The target was a DUF4410 domain-containing protein from Neisseria.

Target sequence: MKKHTIFLAAALAAASASATEIHIAHSIPYQDESRIDRRITSECTKIGEFMSESVAKNAAKQGITVVRTAEDLSGQHTYAKIEIDSAVSAGSAYIGHSKSISIYAELIENGEVVRKTSLTRHSGGGFMGGFKGSCAVLNRTANVLGKDIAKWLGGQESR

Starting nanobody, numbered sequentially along the chain: QVQLVESGGGSVQAGGSLRLSCAASGQNLEILAWGWFRQAPGKEREGVAALDLVFDEAYYADSVKGRFTVSLDNAKNTVYLQMNSLKPEDTALYYCAAEVDVPLNPGVSSTEVYWGQGTQVTVSA

Computed backbone of the complex, before any changes:
Amino acid sequence: MKKHTIFLAAALAAASASATEIHIAHSIPYQDESRIDRRITSECTKIGEFMSESVAKNAAKQGITVVRTAEDLSGQHTYAKIEIDSAVSAGSAYIGHSKSISIYAELIENGEVVRKTSLTRHSGGGFMGGFKGSCAVLNRTANVLGKDIAKWLGGQESR
Amino acid sequence: QVQLVESGGGSVQAGGSLRLSCAASGQNLEILAWGWFRQAPGKEREGVAALDLVFDEAYYADSVKGRFTVSLDNAKNTVYLQMNSLKPEDTALYYCAAEVDVPLNPGVSSTEVYWGQGTQVTVSA
Repeated sequence: MKKHTIFLAAALAAASASATEIHIAHSIPYQDESRIDRRITSECTKIGEFMSESVAKNAAKQGITVVRTAEDLSGQHTYAKIEIDSAVSAGSAYIGHSKSISIYAELIENGEVVRKTSLTRHSGGGFMGGFKGSCAVLNRTANVLGKDIAKWLGGQESR
Repeated sequence: QVQLVESGGGSVQAGGSLRLSCAASGQNLEILAWGWFRQAPGKEREGVAALDLVFDEAYYADSVKGRFTVSLDNAKNTVYLQMNSLKPEDTALYYCAAEVDVPLNPGVSSTEVYWGQGTQVTVSA
């Protein structure tokens, strides 16, 4: 009876010491920057940083520690490889300006992909573009997408 | 469906104050921004104030800075516009708007805008 209690206490202590840090890039990179409109890549240079910062902030709200690093992620035991697949800032003669960002992410533990997702966020048709510049709207879209990524890290699907 | 209902409009003398309210109702509301807009007769609709909930920032048109204040009761999904030191040129139909996060498909979301019907503000000289 008392010996089983000691084993349970040790198991609880081990569980409380099992918190895992998830590493991500300090700035989320494009998968292929050459496919992105040059105006976005040259003028809106903070998209990847805003996204990365948002992931860390929103993950912390869920009790998940995310570490942003400039170093190669592949050396870490647990990391999320996140890439921007598309970033669009399009206007039309007939409608307002569309903004969208898409990402692909893999969660890797000890060299194995354990989860993956693709997430897209559109922000066309919003009114904040009237109060902000074009890059600010893309940075805002990246920030909200970072919240979606953080939910995914916690085991939640976007939806 | 998201519905926005404005209240608090009316007539006041110049120098007076009014407080507009806008309550949002509907299922699965995730609001990313609130906006106040106005349209005077013969003029285009203009932005008056906005509250960006993504960055927790408030924005004001130059014509109302220092006189108008936007605030939020997030628990009630209600935004307010406190209008002080009102001028005859503030006379307009005032609209509330909300940017709402709407899931479209698995892994795909969009921002949609909903508008209220408007509430009249009339400021007499």

All structures and binding effects described here were computed and would need confirming by experiment.

Round 1 combined the CDR3 mutations D101F, G107T and T111N, and the modelled interface improved. Phe101 traded a salt bridge to target Arg121 for packing against Arg121, Val144 and Lys147. Thr107 kept the glycine's backbone hydrogen bond with target Thr120 and added contact with Leu119. Asn111 bonded to target Arg121, replacing a backbone bond with His122. Added nonpolar contact may have helped, although no mutation was tested alone. This design became the template.

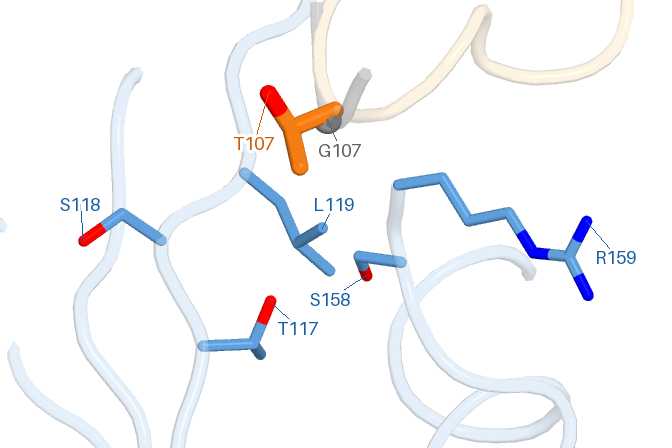
G107T near target Ser118 and Leu119, with the old side chain in gray, the new one in orange and target residues in blue. Throughout, dashed lines are the polar contacts of just the one model drawn; the text goes by what most predictions agree on, which may be fewer bonds.

In round 2, L32R in CDR1 with D52A and E57D in CDR2 made the modelled interaction much weaker, and the variant could not be placed reliably. In the template, the Leu32 backbone bonded to target Arg140, Asp52 formed salt bridges with Lys132 and Arg140, and Glu57 paired with Lys132. Removing an acid and adding a base probably suited this positive patch poorly.

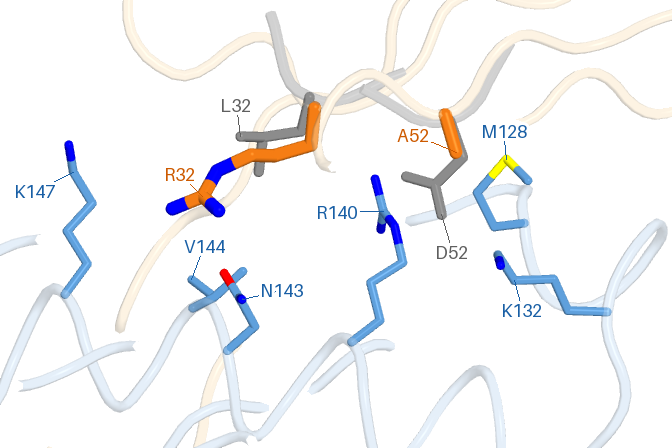
D52A and L32R laid onto the template's pose, near target Met128, Lys132 and Arg140.

Round 3 introduced G35S in CDR1 and A98F in CDR3, and the modelled interface deteriorated sharply. Ser35 met target Phe127 more fully than glycine had, whereas Phe98, like alanine, only grazed it. The binder's framework Phe37 lost target Phe127 and Phe131, and its Ala33 lost Met128. The added bulk may have distorted the surface that received these hydrophobic residues.

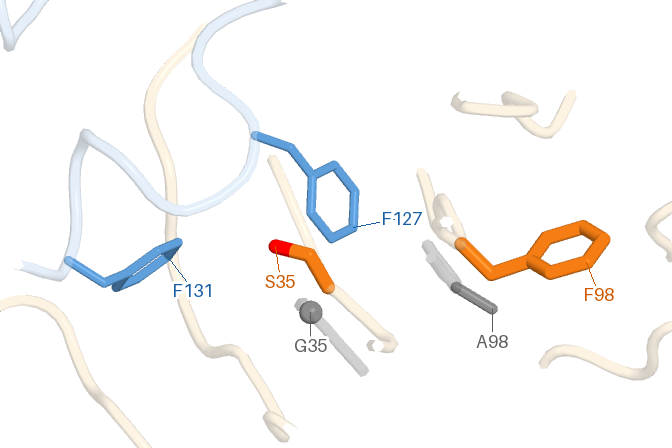
G35S and A98F with target Phe127 and Phe131.

With F101L and L104R in CDR3, round 4 gave a much weaker modelled interaction. Leu101 retained target Arg121 but not Val144 or Lys147. Leu104 had rested against target Leu119 and Asp148, whereas Arg104 found no stable partner. Either loss of packing could have contributed.

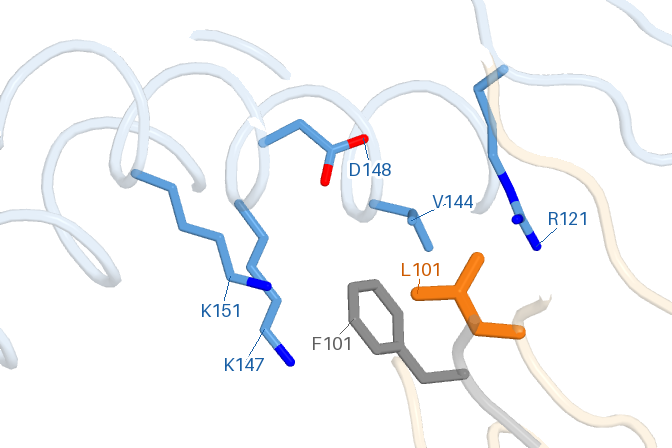
F101L among target Arg121, Val144, Lys147 and Asp148.

Round 5 tested E112K alone in CDR3, and the modelled interface deteriorated markedly. Neither side chain touched the target consistently, so direct contacts did not explain the result. Elsewhere in the loop, Phe101, Val102 and Leu104 lost contacts with target Lys147, Arg121 and Leu119, respectively, suggesting an indirect effect.

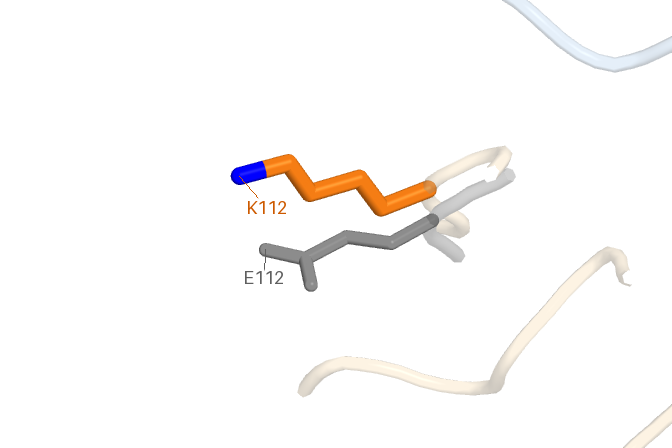
E112K, with no target residue close enough to be drawn.

The CDR3 mutations L104F, T107S and V113Y in round 6 weakened the modelled interaction. Phe104 kept the leucine's partners and added packing with target Thr120 and a backbone hydrogen bond to Asp148. However, Ser107 lost its hold on target Leu119 and Thr120, and Tyr113 kept Gly126 and Phe127 but not Gly125. Losses along the target strand may have outweighed the gains.

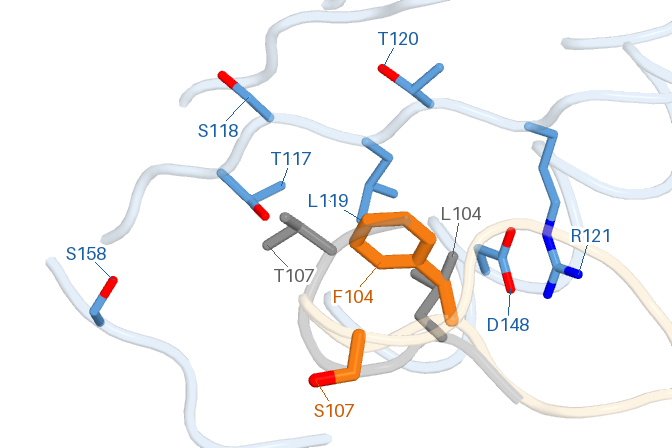
L104F and T107S near target Leu119, Thr120 and Asp148.

Round 7 made the single CDR3 mutation P103L, and the modelled interaction got stronger. Proline had only brushed target Arg121, whereas leucine lay against the C-terminal Ser158 and Arg159. The binder's Ser110 gained a backbone hydrogen bond to target Arg121, although its Phe101, Val102 and Leu104 each lost a contact. Leucine's reach or its freer backbone may have let the loop settle better. This variant became the template.

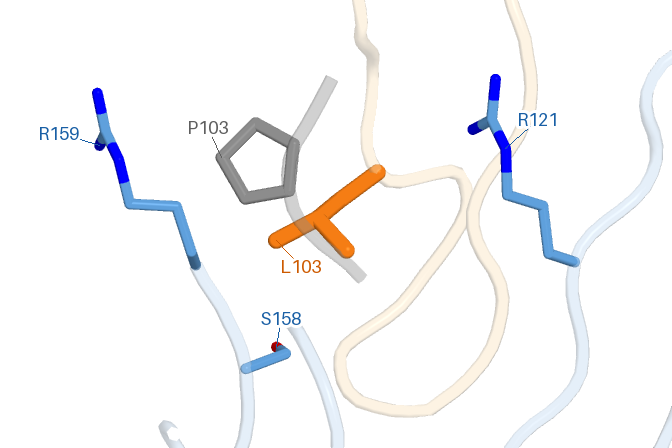
P103L with target Arg121, Ser158 and Arg159.

In round 8, F55Y in CDR2 caused a large deterioration of the modelled interface. Tyr55 hydrogen-bonded to the backbone of target Asn139 and Arg140 but gave up the phenylalanine's packing with Phe50 and Asn139. The binder's Glu57 also lost its salt bridge to target Lys132, and its Asn111 no longer bonded to Arg121. Accommodating the hydroxyl may have shifted the nanobody.

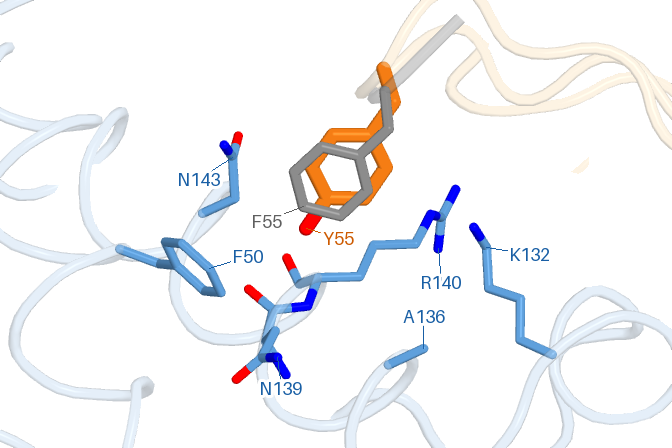
F55Y near target Phe50, Asn139, Arg140 and Asn143.

Round 9 paired L32I with A98P, and the modelled interaction became far weaker, with no dependable binding position. Leu32 had bonded to target Arg140 through its backbone, and Ala98 had scarcely reached Phe127. A beta-branched residue or a proline could have disturbed the backbone supporting the loops.

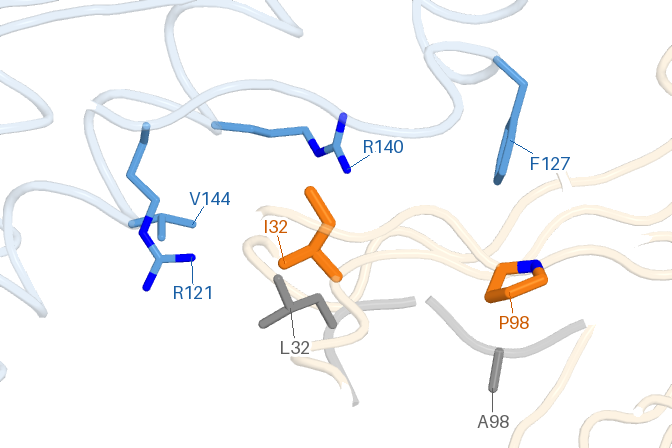
L32I and A98P near target Phe127 and Arg140.

After S110R and N111G in CDR3 in round 10, the modelled interface deteriorated greatly. Arg110 lay against target His122, without the serine's backbone bond to Arg121. Asn111 had bonded to target Arg121 and the Ser123 backbone and nestled against Gly125 and Gly126, whereas glycine made only glancing contacts. The loop had probably lost a polar anchor.

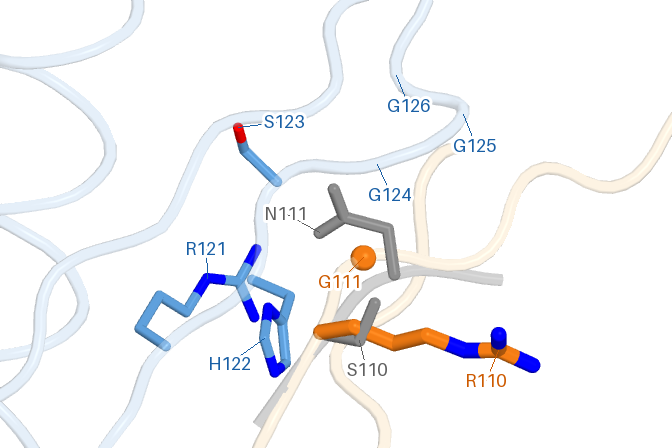
N111G and S110R beside target Arg121 through Gly126.

Round 11 combined F55D with E112K, and the modelled interface improved. Asp55 gave up the aromatic packing and took over from the binder's Glu57 as a salt-bridge partner of target Lys132. Lys112 only skimmed target Gly125, but its neighbours Ser110 and Asn111 gained hydrogen bonds to the Gly124 backbone. An acid plausibly suited the basic patch, yet F55D was never tested alone, and E112K had been unfavorable by itself on an earlier template. Both mutations entered the template.

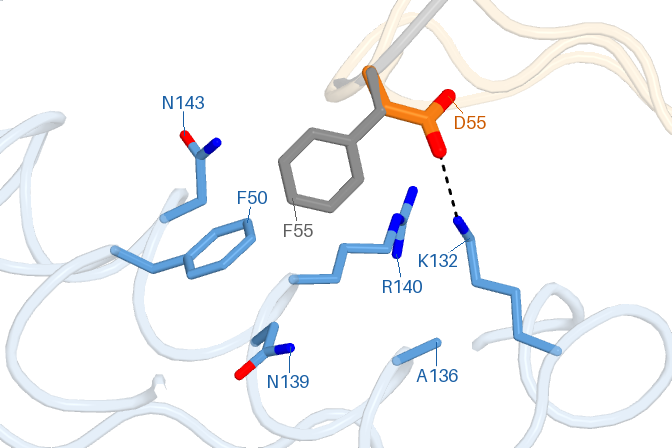
F55D near target Phe50, Lys132 and Arg140.

In round 12, D52P and A98L greatly weakened the modelled interaction and left the binding position uncertain. Proline could not reproduce the salt bridges from Asp52 to target Lys132 and Arg140. Leucine also added bulk where alanine had hardly met target Phe127, so either mutation could have been responsible.

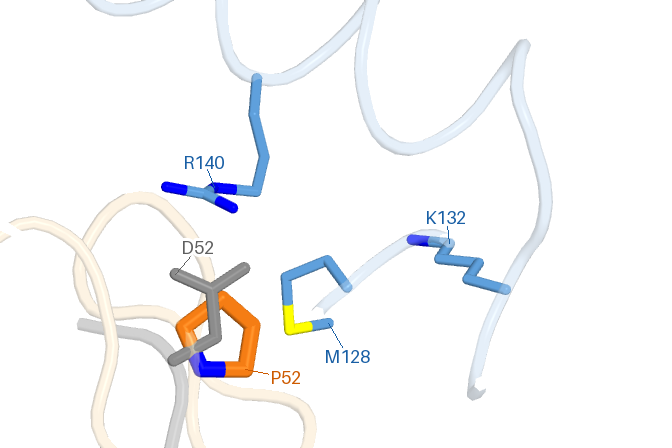
D52P with target Met128, Lys132 and Arg140.

Round 13 brought S109L and S110T into CDR3, and the modelled interface deteriorated severely. Ser109 had paired its backbone with target Thr120 and His122 and bonded to Arg121, whereas Leu109 merely leaned against Arg121. Thr110 lost the serine's bonds to target Arg121 and Gly124. The larger side chains probably prevented close pairing with the strand.

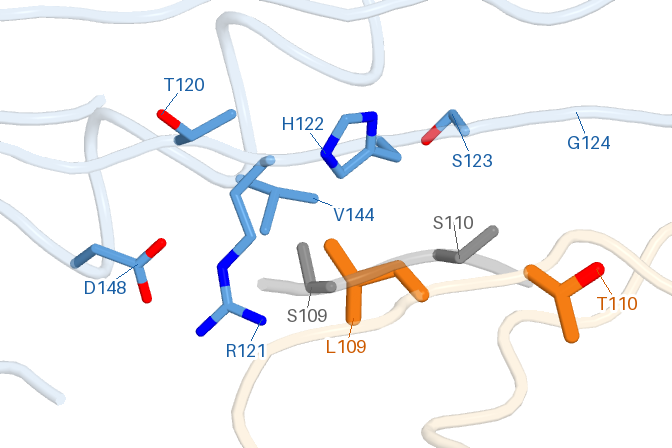
S109L and S110T along target Thr120 through Gly124.

The modelled interaction got weaker with T107A, N111D and V113T in round 14. Ala107 kept the backbone bond with target Thr120 but lost Leu119, and Thr113 kept Phe127 but lost Gly126. Asp111 formed a salt bridge with target Arg121 while giving up the asparagine's contacts from Ser123 to Gly126. The new charge pair apparently did not offset the combined losses.

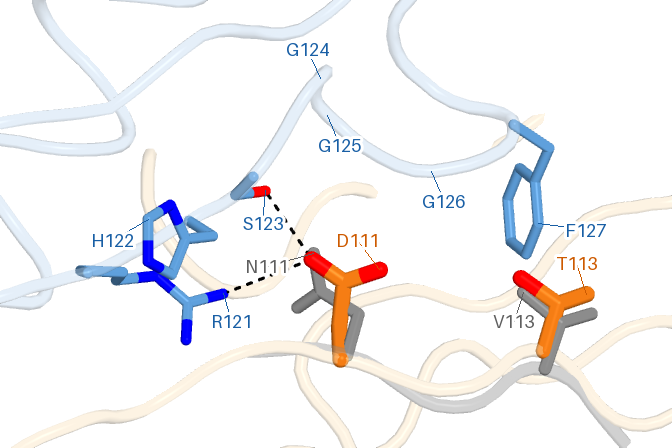
N111D and V113T near target Arg121, Gly126 and Phe127.

Round 15 introduced D52Y, A98V and N111Y, and the modelled interaction weakened drastically, with no credible placement on the target. Tyrosines replaced both the acid that engaged target Lys132 and Arg140 and the amide that bonded to Arg121, Ser123 and Gly124, while valine enlarged binder position 98. Lost polar contacts and crowding were both plausible causes.

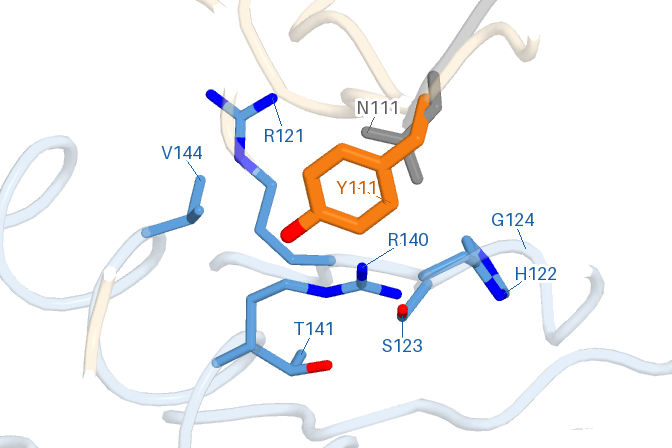
N111Y near target Arg121, Ser123, Gly124 and Arg140.

In round 16, N111I alone made the modelled interface deteriorate substantially. Isoleucine touched target Ser123 but lost the asparagine's hydrogen bonds and its packing with Gly125 and Gly126. The binder's Ser110 also lost its bond to target Gly124. This supported the inference that the exposed backbone of the glycine-rich loop needed a compact polar partner.

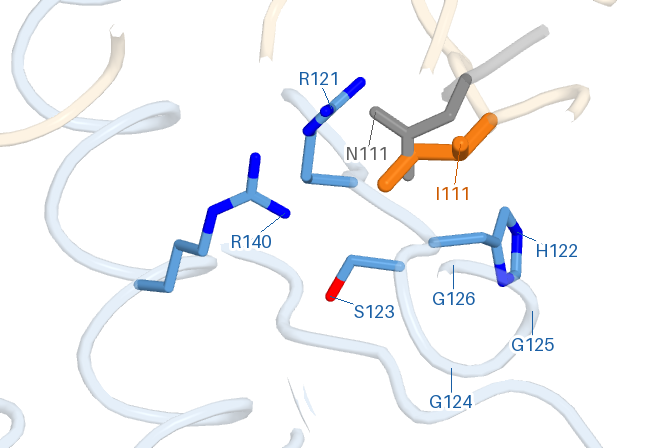
N111I beside target Arg121 through Gly126.

The best design overall came from round 11 and carried F55D, D101F, P103L, G107T, T111N and E112K. Its interface was predicted with confidence, and its modelled interaction was much stronger than that of the starting nanobody.

Final sequence: QVQLVESGGGSVQAGGSLRLSCAASGQNLEILAWGWFRQAPGKEREGVAALDLVDDEAYYADSVKGRFTVSLDNAKNTVYLQMNSLKPEDTALYYCAAEVFVLLNPTVSSNKVYWGQGTQVTVSA

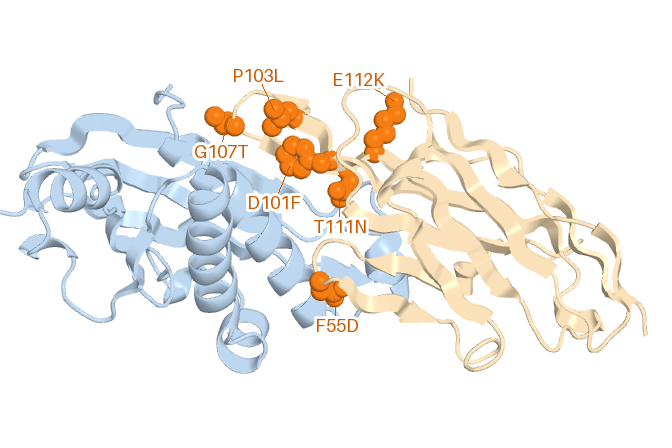
The final complex, with the target in pale blue, the binder in pale orange and side chains that differ from the start as orange spheres.

The predictions favored a binder that covered target Phe127, Met128 and Phe131 with nonpolar and aromatic side chains, here Ala33, Phe37, Ala50, Tyr59, Ala97 and Val113. They favored acids facing target Lys132 and Arg140, supplied by Asp52, Asp55 and Glu99. In CDR3, they favored Phe101 against target Val144 and Asp148, and small polar residues along target Leu119 to Gly126. There, the binder's Thr107 and Ser109 paired with the strand, while Ser110 and Asn111 bonded to Arg121 and the following loop. Leucine was preferred to proline at binder position 103, although its contacts were not evident in the final model.

The predictions disfavored tyrosine at binder position 55, isoleucine at 111 and, without its accompanying mutations, lysine at 112. Variants that replaced the binder's Asp52 or Ala98, shrank its Thr107, or enlarged its Ser109 or Ser110 also fared worse, although those mutations were only tested in combinations.